The site on this Fic family protein poses a mixed chemical problem: a binder must cover helices rich in methionine, valine and alanine while accommodating the polar and charged side chains among them. The starting design is a 74-residue minibinder. Every structure and binding effect here is predicted by computer, not measured.

Target sequence: MKRTEEQLDAKQILSVIEKYSLALDLLDAYDHQNMKRPEGGNTIYILSYQECRKVIDSMGYGESSDVFGNEKDDSFKGSIGAIYQTFAGQEVYPSLEEKAANLLYFITKNHSFSDGNKRIAAAIFLYFMDRNQALFLDGEKIISDHTLVALTIMIAESRPEEKEMMISVIMNCLK

Starting binder: QLRRFTAAELADVTELFALVVDLVKKFGDPSPDVITFVRLLLRYLRNRGKPNLPEILKELQAAAAKIQKAIEEA

Each candidate is built on the reference, the best design so far. Mutations always refer to the binder.

Candidate 1 makes Ile35→Lys and Leu42→Arg in helix 2. Ile35 touches target Leu8, and Leu42 lies against target Met154, Glu157, Ser158 and Met166. Predicted outcome: binder far looser than the reference. No reliable pose emerges. A charge beside two methionines may be costly, though the mutations are not separated.

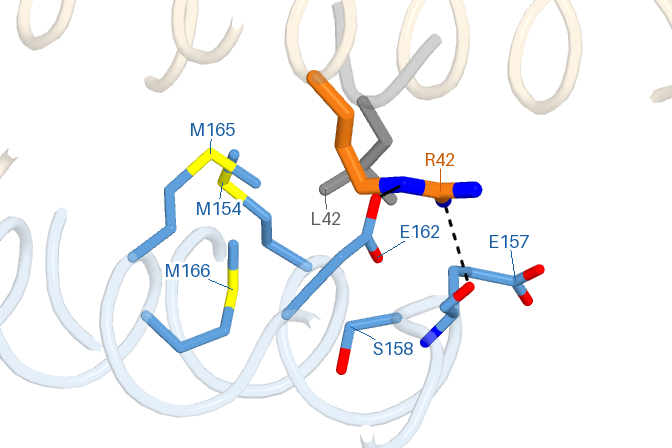
Leu42→Arg near target Met154, Glu157 and Met166, with the old side chain gray, the new one orange and target residues blue. The close-ups each come from a single predicted structure, whose polar contacts are dashed; the text follows the consensus of the predictions, so the two can differ.

Candidate 2 pairs Asp29→Glu, in a loop grazing target Asp9, Ala10 and Lys11, with Leu45→Thr, where helix 2 meets target Met165. This binder is predicted to engage the target less tightly than the reference does. Its placement is uncertain; threonine plausibly covers the methionine less well.

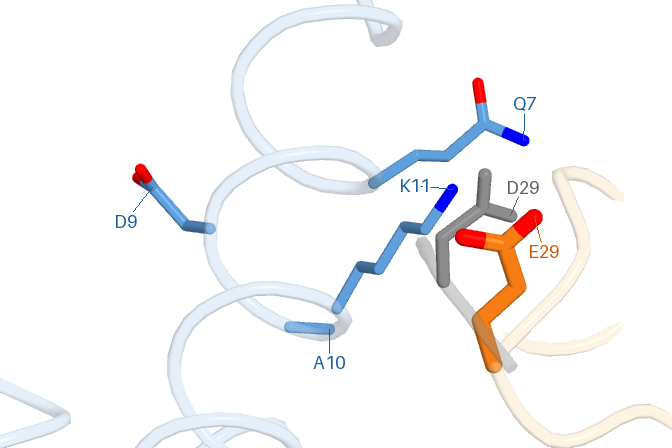
Asp29→Glu beside target Asp9, Ala10 and Lys11.

Candidate 3 carries Arg4→His and Val24→Phe. Loop residue Arg4 forms a salt bridge with target Glu164, and Val24 in helix 1 contacts target His146, Val149 and Ala150. The pair appears to impair modelled binding. Without a dependable pose, a lost salt bridge and crowding by the phenyl ring remain conjectures.

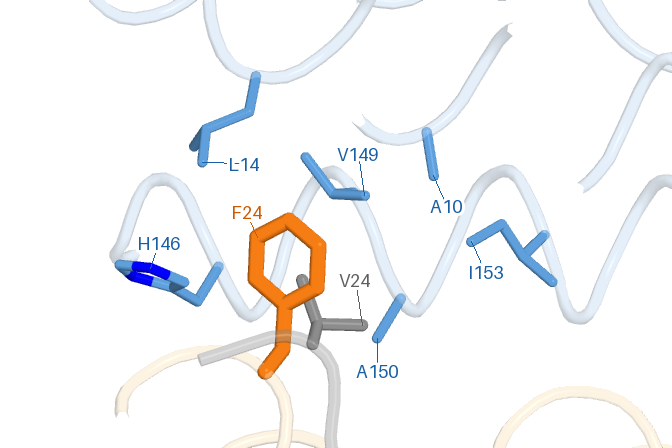
Val24→Phe among target His146, Val149, Ala150 and Ile153.

Candidate 4 combines Val20→Glu, where helix 1 brushes target Ala150, with Asp29→Glu near target Asp9 to Lys11. Carrying both, the binder forms a weaker predicted interaction than the reference. Its contacts are unresolved, but a carboxylate at position 20 may sit poorly beside nonpolar surface.

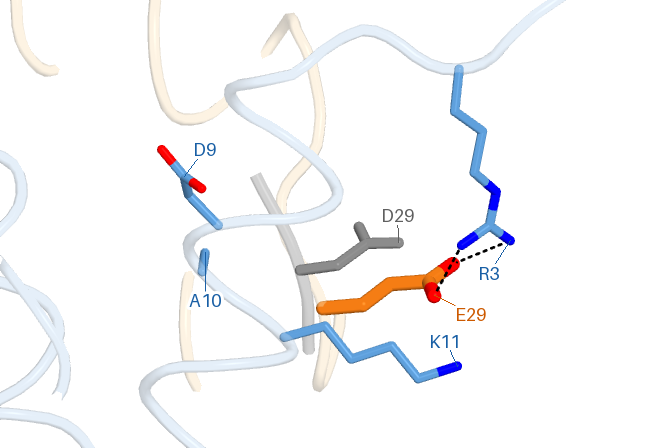
Asp29→Glu with target Arg3, Asp9, Ala10 and Lys11.

Candidate 5 makes Thr14→Leu and Pro30→Asp. Thr14 in helix 1 hydrogen-bonds to target Asn172, and loop residue Pro30 rests on target Leu8, Asp9 and Ala10. Put simply, the binder is predicted to stick far more tightly, and it becomes the reference. Binder Leu14 lies against target Val169 and Asn172, while Asp30 has no lasting contact. Binder Val13 gains target Met165, and Leu10 trades target Asn172 for Ser168. Added nonpolar contact is a plausible cause, but either mutation could contribute.

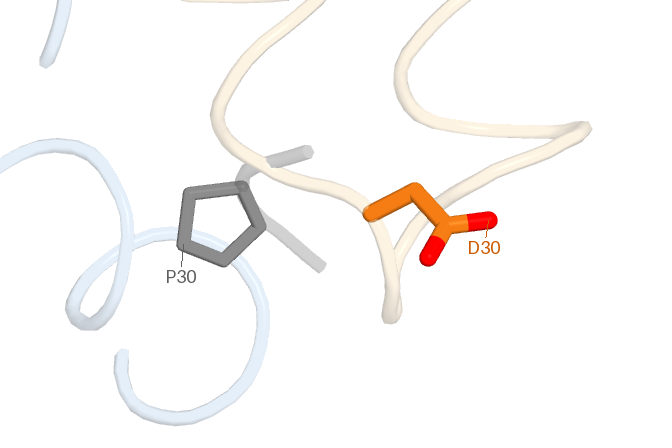
Pro30→Asp, with the old binder laid onto the new pose and no target residue close enough to draw.

Candidate 6 joins Asp29→Glu to Leu42→Arg. In this reference, Asp29 touches target Lys11, and Leu42 touches target Glu157 and Ser158. Swapping these in is expected to leave a far weaker binder. The complex cannot be placed reliably, as with the earlier Arg42, suggesting that nearby acids do not make this a good spot for arginine.

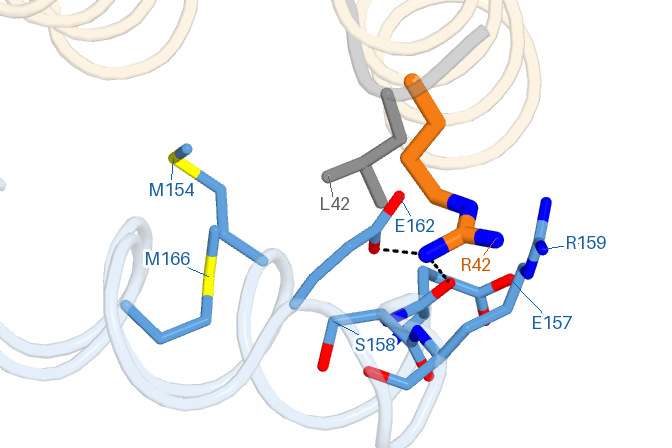
Leu42→Arg near target Met154, Glu157, Ser158 and Arg159.

Candidate 7 carries Phe17→Tyr and Ile35→Val. Phe17 in helix 1 nestles among target Thr147, Ala150, Leu151, Met154, Val169 and Cys173; Ile35 touches target Glu6. Predicted outcome: binder far looser than the reference. No trustworthy pose results. Burying a hydroxyl in this largely nonpolar pocket could be the cost.

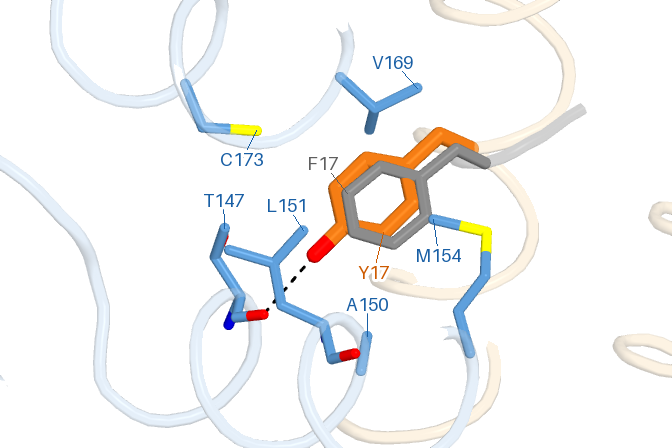
Phe17→Tyr among target Leu151, Met154, Val169 and Cys173.

Candidate 8 makes Ser31→Lys, at a loop contact with target Gln7, and Leu42→Asn, against target Glu157 and Ser158. The binder bearing them engages the modelled target far less tightly than the reference does. Lys31 finds no steady partner, and Asn42 hydrogen-bonds to the backbone of target Glu157. That bond may not repay the loss of leucine's nonpolar bulk.

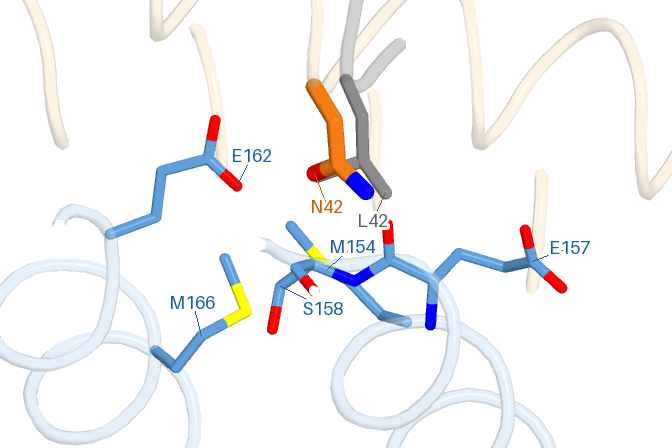
Leu42→Asn beside target Met154, Glu157 and Ser158.

Candidate 9 introduces Phe5→Trp and Leu10→Trp. Loop residue Phe5 covers target Glu164, Met165 and Ser168, and Leu10 in helix 1 meets that same serine. The pair appears to impair computed binding severely. In a shifted pose, Trp5 keeps only target Met165, while Trp10 reaches Met165, Ser168 and Val169. Binder Val24 loses target His146, so the larger rings may displace the helix.

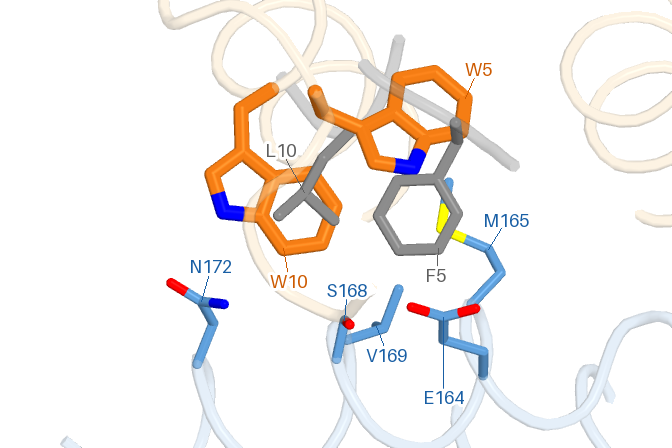
Leu10→Trp and Phe5→Trp near target Met165, Ser168 and Val169.

Candidate 10 pairs Leu14→Glu with Arg39→Tyr. Binder Leu14 contacts target Val169 and Asn172, and Arg39 in helix 2 forms a salt bridge with target Glu157. With these mutations, the predicted interaction is far weaker than the reference's. The pose shifts, Glu14 only skims target Thr147, and Tyr39 holds no contact. Giving up both nonpolar contact and an ion pair probably matters.

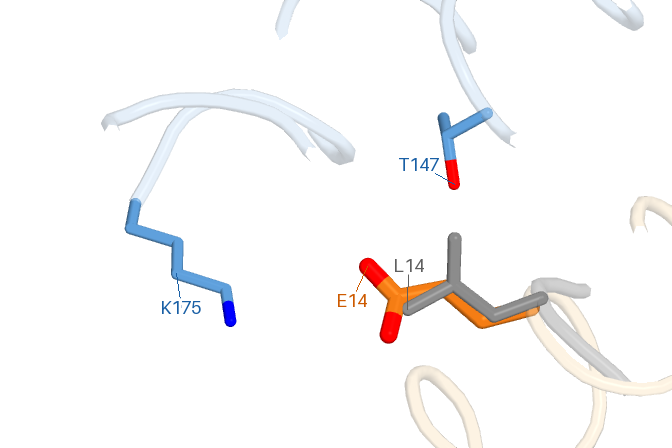
Leu14→Glu near target Thr147 and Lys175, with the old binder laid onto the new pose.

Candidate 11 makes Val24→Asn, against target His146, Val149 and Ala150, and Val34→Ile, where helix 2 touches target Ile153. In short, the binder is predicted to stick far less tightly. Its position is unresolved; asparagine may be too polar for this patch, or isoleucine too large for its space.

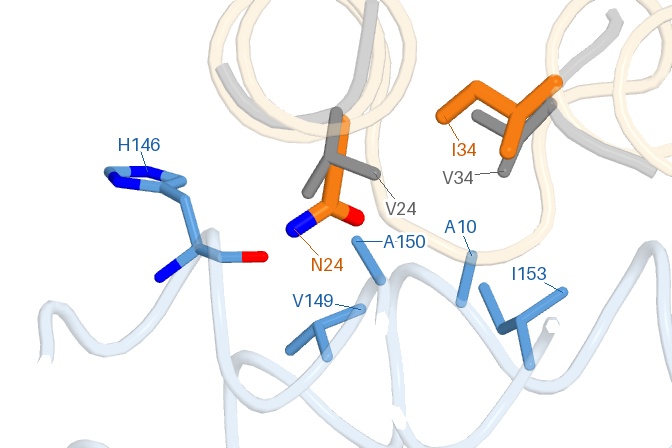
Val24→Asn and Val34→Ile near target Val149, Ala150 and Ile153, with the variant laid onto the earlier pose.

Candidate 12 carries Phe17→Trp, in the pocket around target Leu151 and Met154, and Gly28→Glu, in a loop just reaching target Lys11. The swap is expected to give a far weaker binder. Trp17 retains the pocket contacts except target Thr147, and Glu28 meets the target's Leu14. Binder Phe5, Leu10 and Val13 lose contacts, perhaps because the bigger ring or the loss of a flexible glycine disturbs the fit.

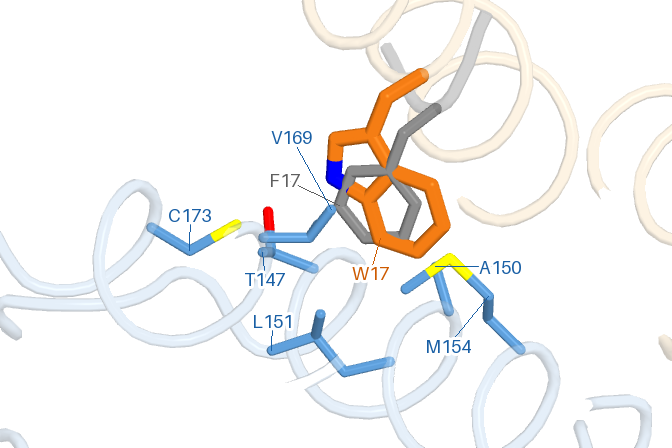
Phe17→Trp among target Ala150, Leu151, Met154 and Val169.

Candidate 13 combines Leu2→Phe, at a loop contact with target Glu161, and Lys25→Met, where helix 1 touches target His146. Predicted outcome: binder looser than the reference. The pose shifts: Phe2 meets target Ser168, while Met25 contacts target Lys11 and makes a backbone hydrogen bond to Gln7. Binder Phe5 moves to target Asn172. These exchanges do not clearly explain the decline.

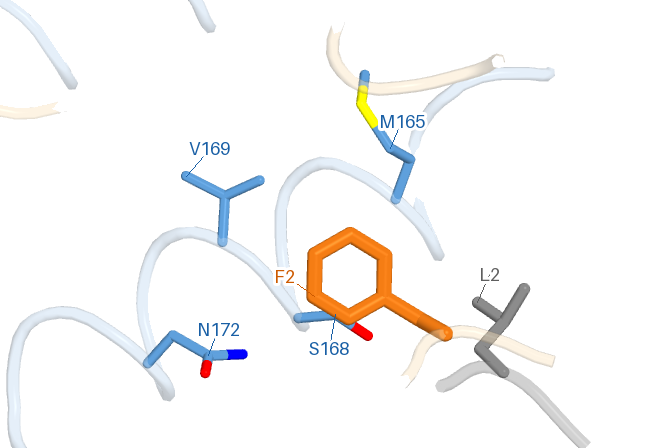
Leu2→Phe near target Met165, Ser168 and Asn172, with the old binder laid onto the new pose.

Candidate 14 makes Leu2→Ile and Lys25→Glu, at the same contacts with target Glu161 and His146. This binder is predicted to engage far less tightly than the reference. The pose again shifts, leaving Ile2 scarcely in reach of target Ser168 and Glu25 against target Ala10 and Lys11. The charge reversal might contribute, but the contacts leave the cause open.

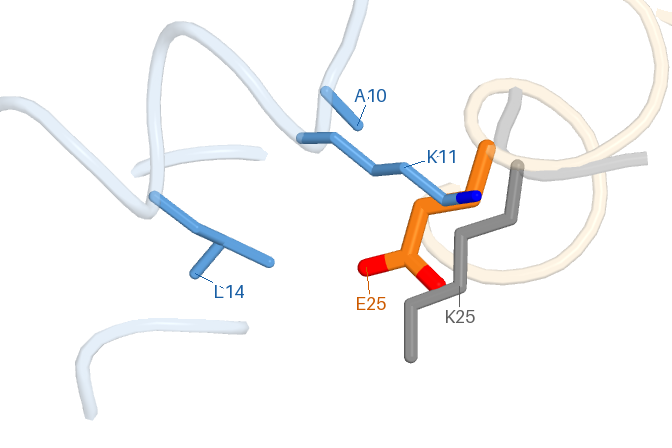
Lys25→Glu near target Ala10, Lys11 and Leu14, with the old binder laid onto the new pose.

Candidate 15 pairs Val21→Ser with Arg39→Tyr. Val21 in helix 1 sits against target His146 and Thr147, and Arg39 pairs with target Glu157. Together they appear to impair predicted binding greatly. No credible pose is found; losing valine's nonpolar surface, the salt bridge or both could be responsible.

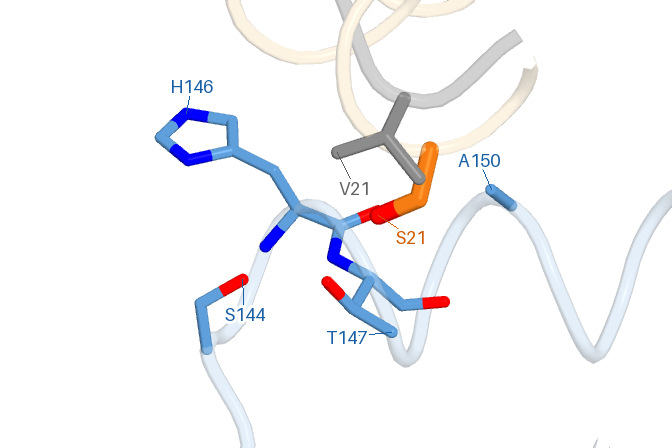
Val21→Ser near target His146, Thr147 and Ala150, with the variant laid onto the earlier pose.

Candidate 16 makes Ala18→Asp and Val20→Leu in helix 1. Ala18 has no steady contact, and Val20 touches target Ala150. Carrying these, the binder forms a stronger predicted interaction and becomes the reference. Asp18 hydrogen-bonds to target His146, and Leu20 stays on Ala150. The new bond, fuller coverage of the alanine or both may help. The pose also shifts, bringing binder Phe5 to target Asn172, but that move accompanies losses in other candidates.

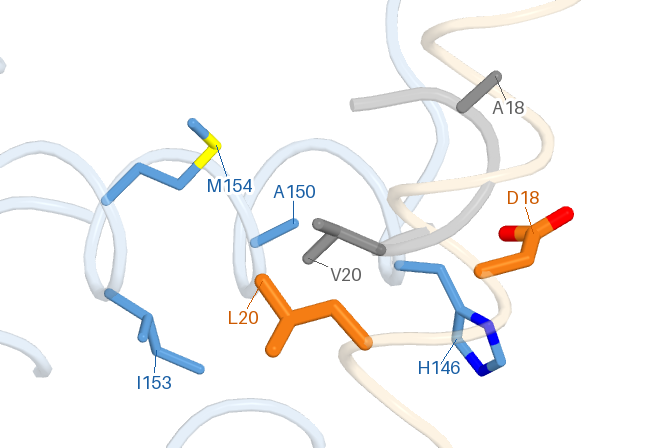
Val20→Leu and Ala18→Asp with target His146, Ala150, Ile153 and Met154.

Candidate 17 carries Phe5→His and Ile35→Asn. Phe5 now lies on target Val169 and Asn172, with a backbone hydrogen bond to the latter; Ile35 grazes target Glu157. Simply put, the modelled binder sticks far less tightly. His5 contacts target Glu164 and Met165 and hydrogen-bonds to Ser168, while Asn35 has no stable partner. The shifted pose breaks the bond from binder Asp18 to target His146, which may account for some of the loss.

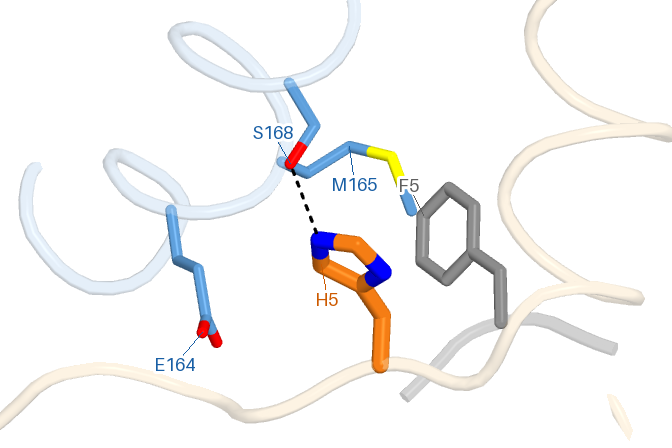
Phe5→His near target Glu164, Met165 and Ser168, with the old binder laid onto the new pose.

Candidate 18 makes Leu14→Thr and Asp30→Pro, restoring two starting residues. Binder Leu14 now touches target Thr147, and Asp30 has no lasting contact. Swapping these back is expected to leave a far weaker binder. Thr14 only brushes target Thr147, Pro30 holds no contact, and binder Leu42 loses target Glu157. The contacts point toward leucine at position 14, although the two positions again change together.

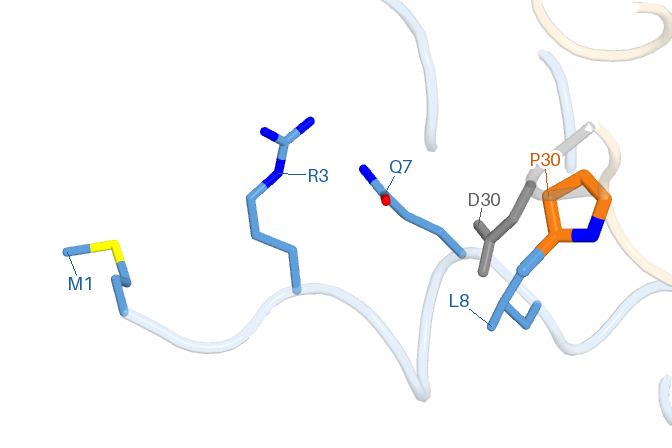
Asp30→Pro with target Met1, Arg3, Gln7 and Leu8.

The best design overall is candidate 16, carrying Thr14→Leu, Ala18→Asp, Val20→Leu and Pro30→Asp. Its interface is modelled with confidence, and its predicted binding is far better than that of the starting design.

Final binder: QLRRFTAAELADVLELFDLLVDLVKKFGDDSPDVITFVRLLLRYLRNRGKPNLPEILKELQAAAAKIQKAIEEA

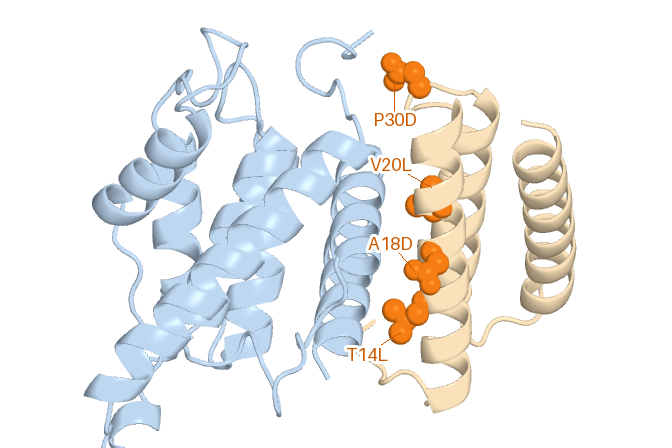
The final complex, with the target pale blue, the binder pale orange and side chains that differ from the start as orange spheres.

The predictions favor a nonpolar core with a few polar partners at its rim, though paired mutations make each position's role an inference. Binder Phe17 fills the pocket formed by target Thr147, Ala150, Leu151, Met154 and Val169, flanked by leucines at 14 and 20 and valines at 21 and 24. On helix 2, Val38, Leu41 and Leu42 cover target Met154, and Leu45 covers target Met165 and Val169. At the rim, the models favor Phe5 against target Asn172, Asp18 bonded to target His146, and Arg39 and Arg46 paired with target Glu157 and Glu162, respectively.

The predictions disfavor designs with polar or charged replacements at binder positions 14, 20, 21, 24, 42 and 45, other aromatic rings in place of Phe5 or Phe17, or tyrosine in place of Arg39.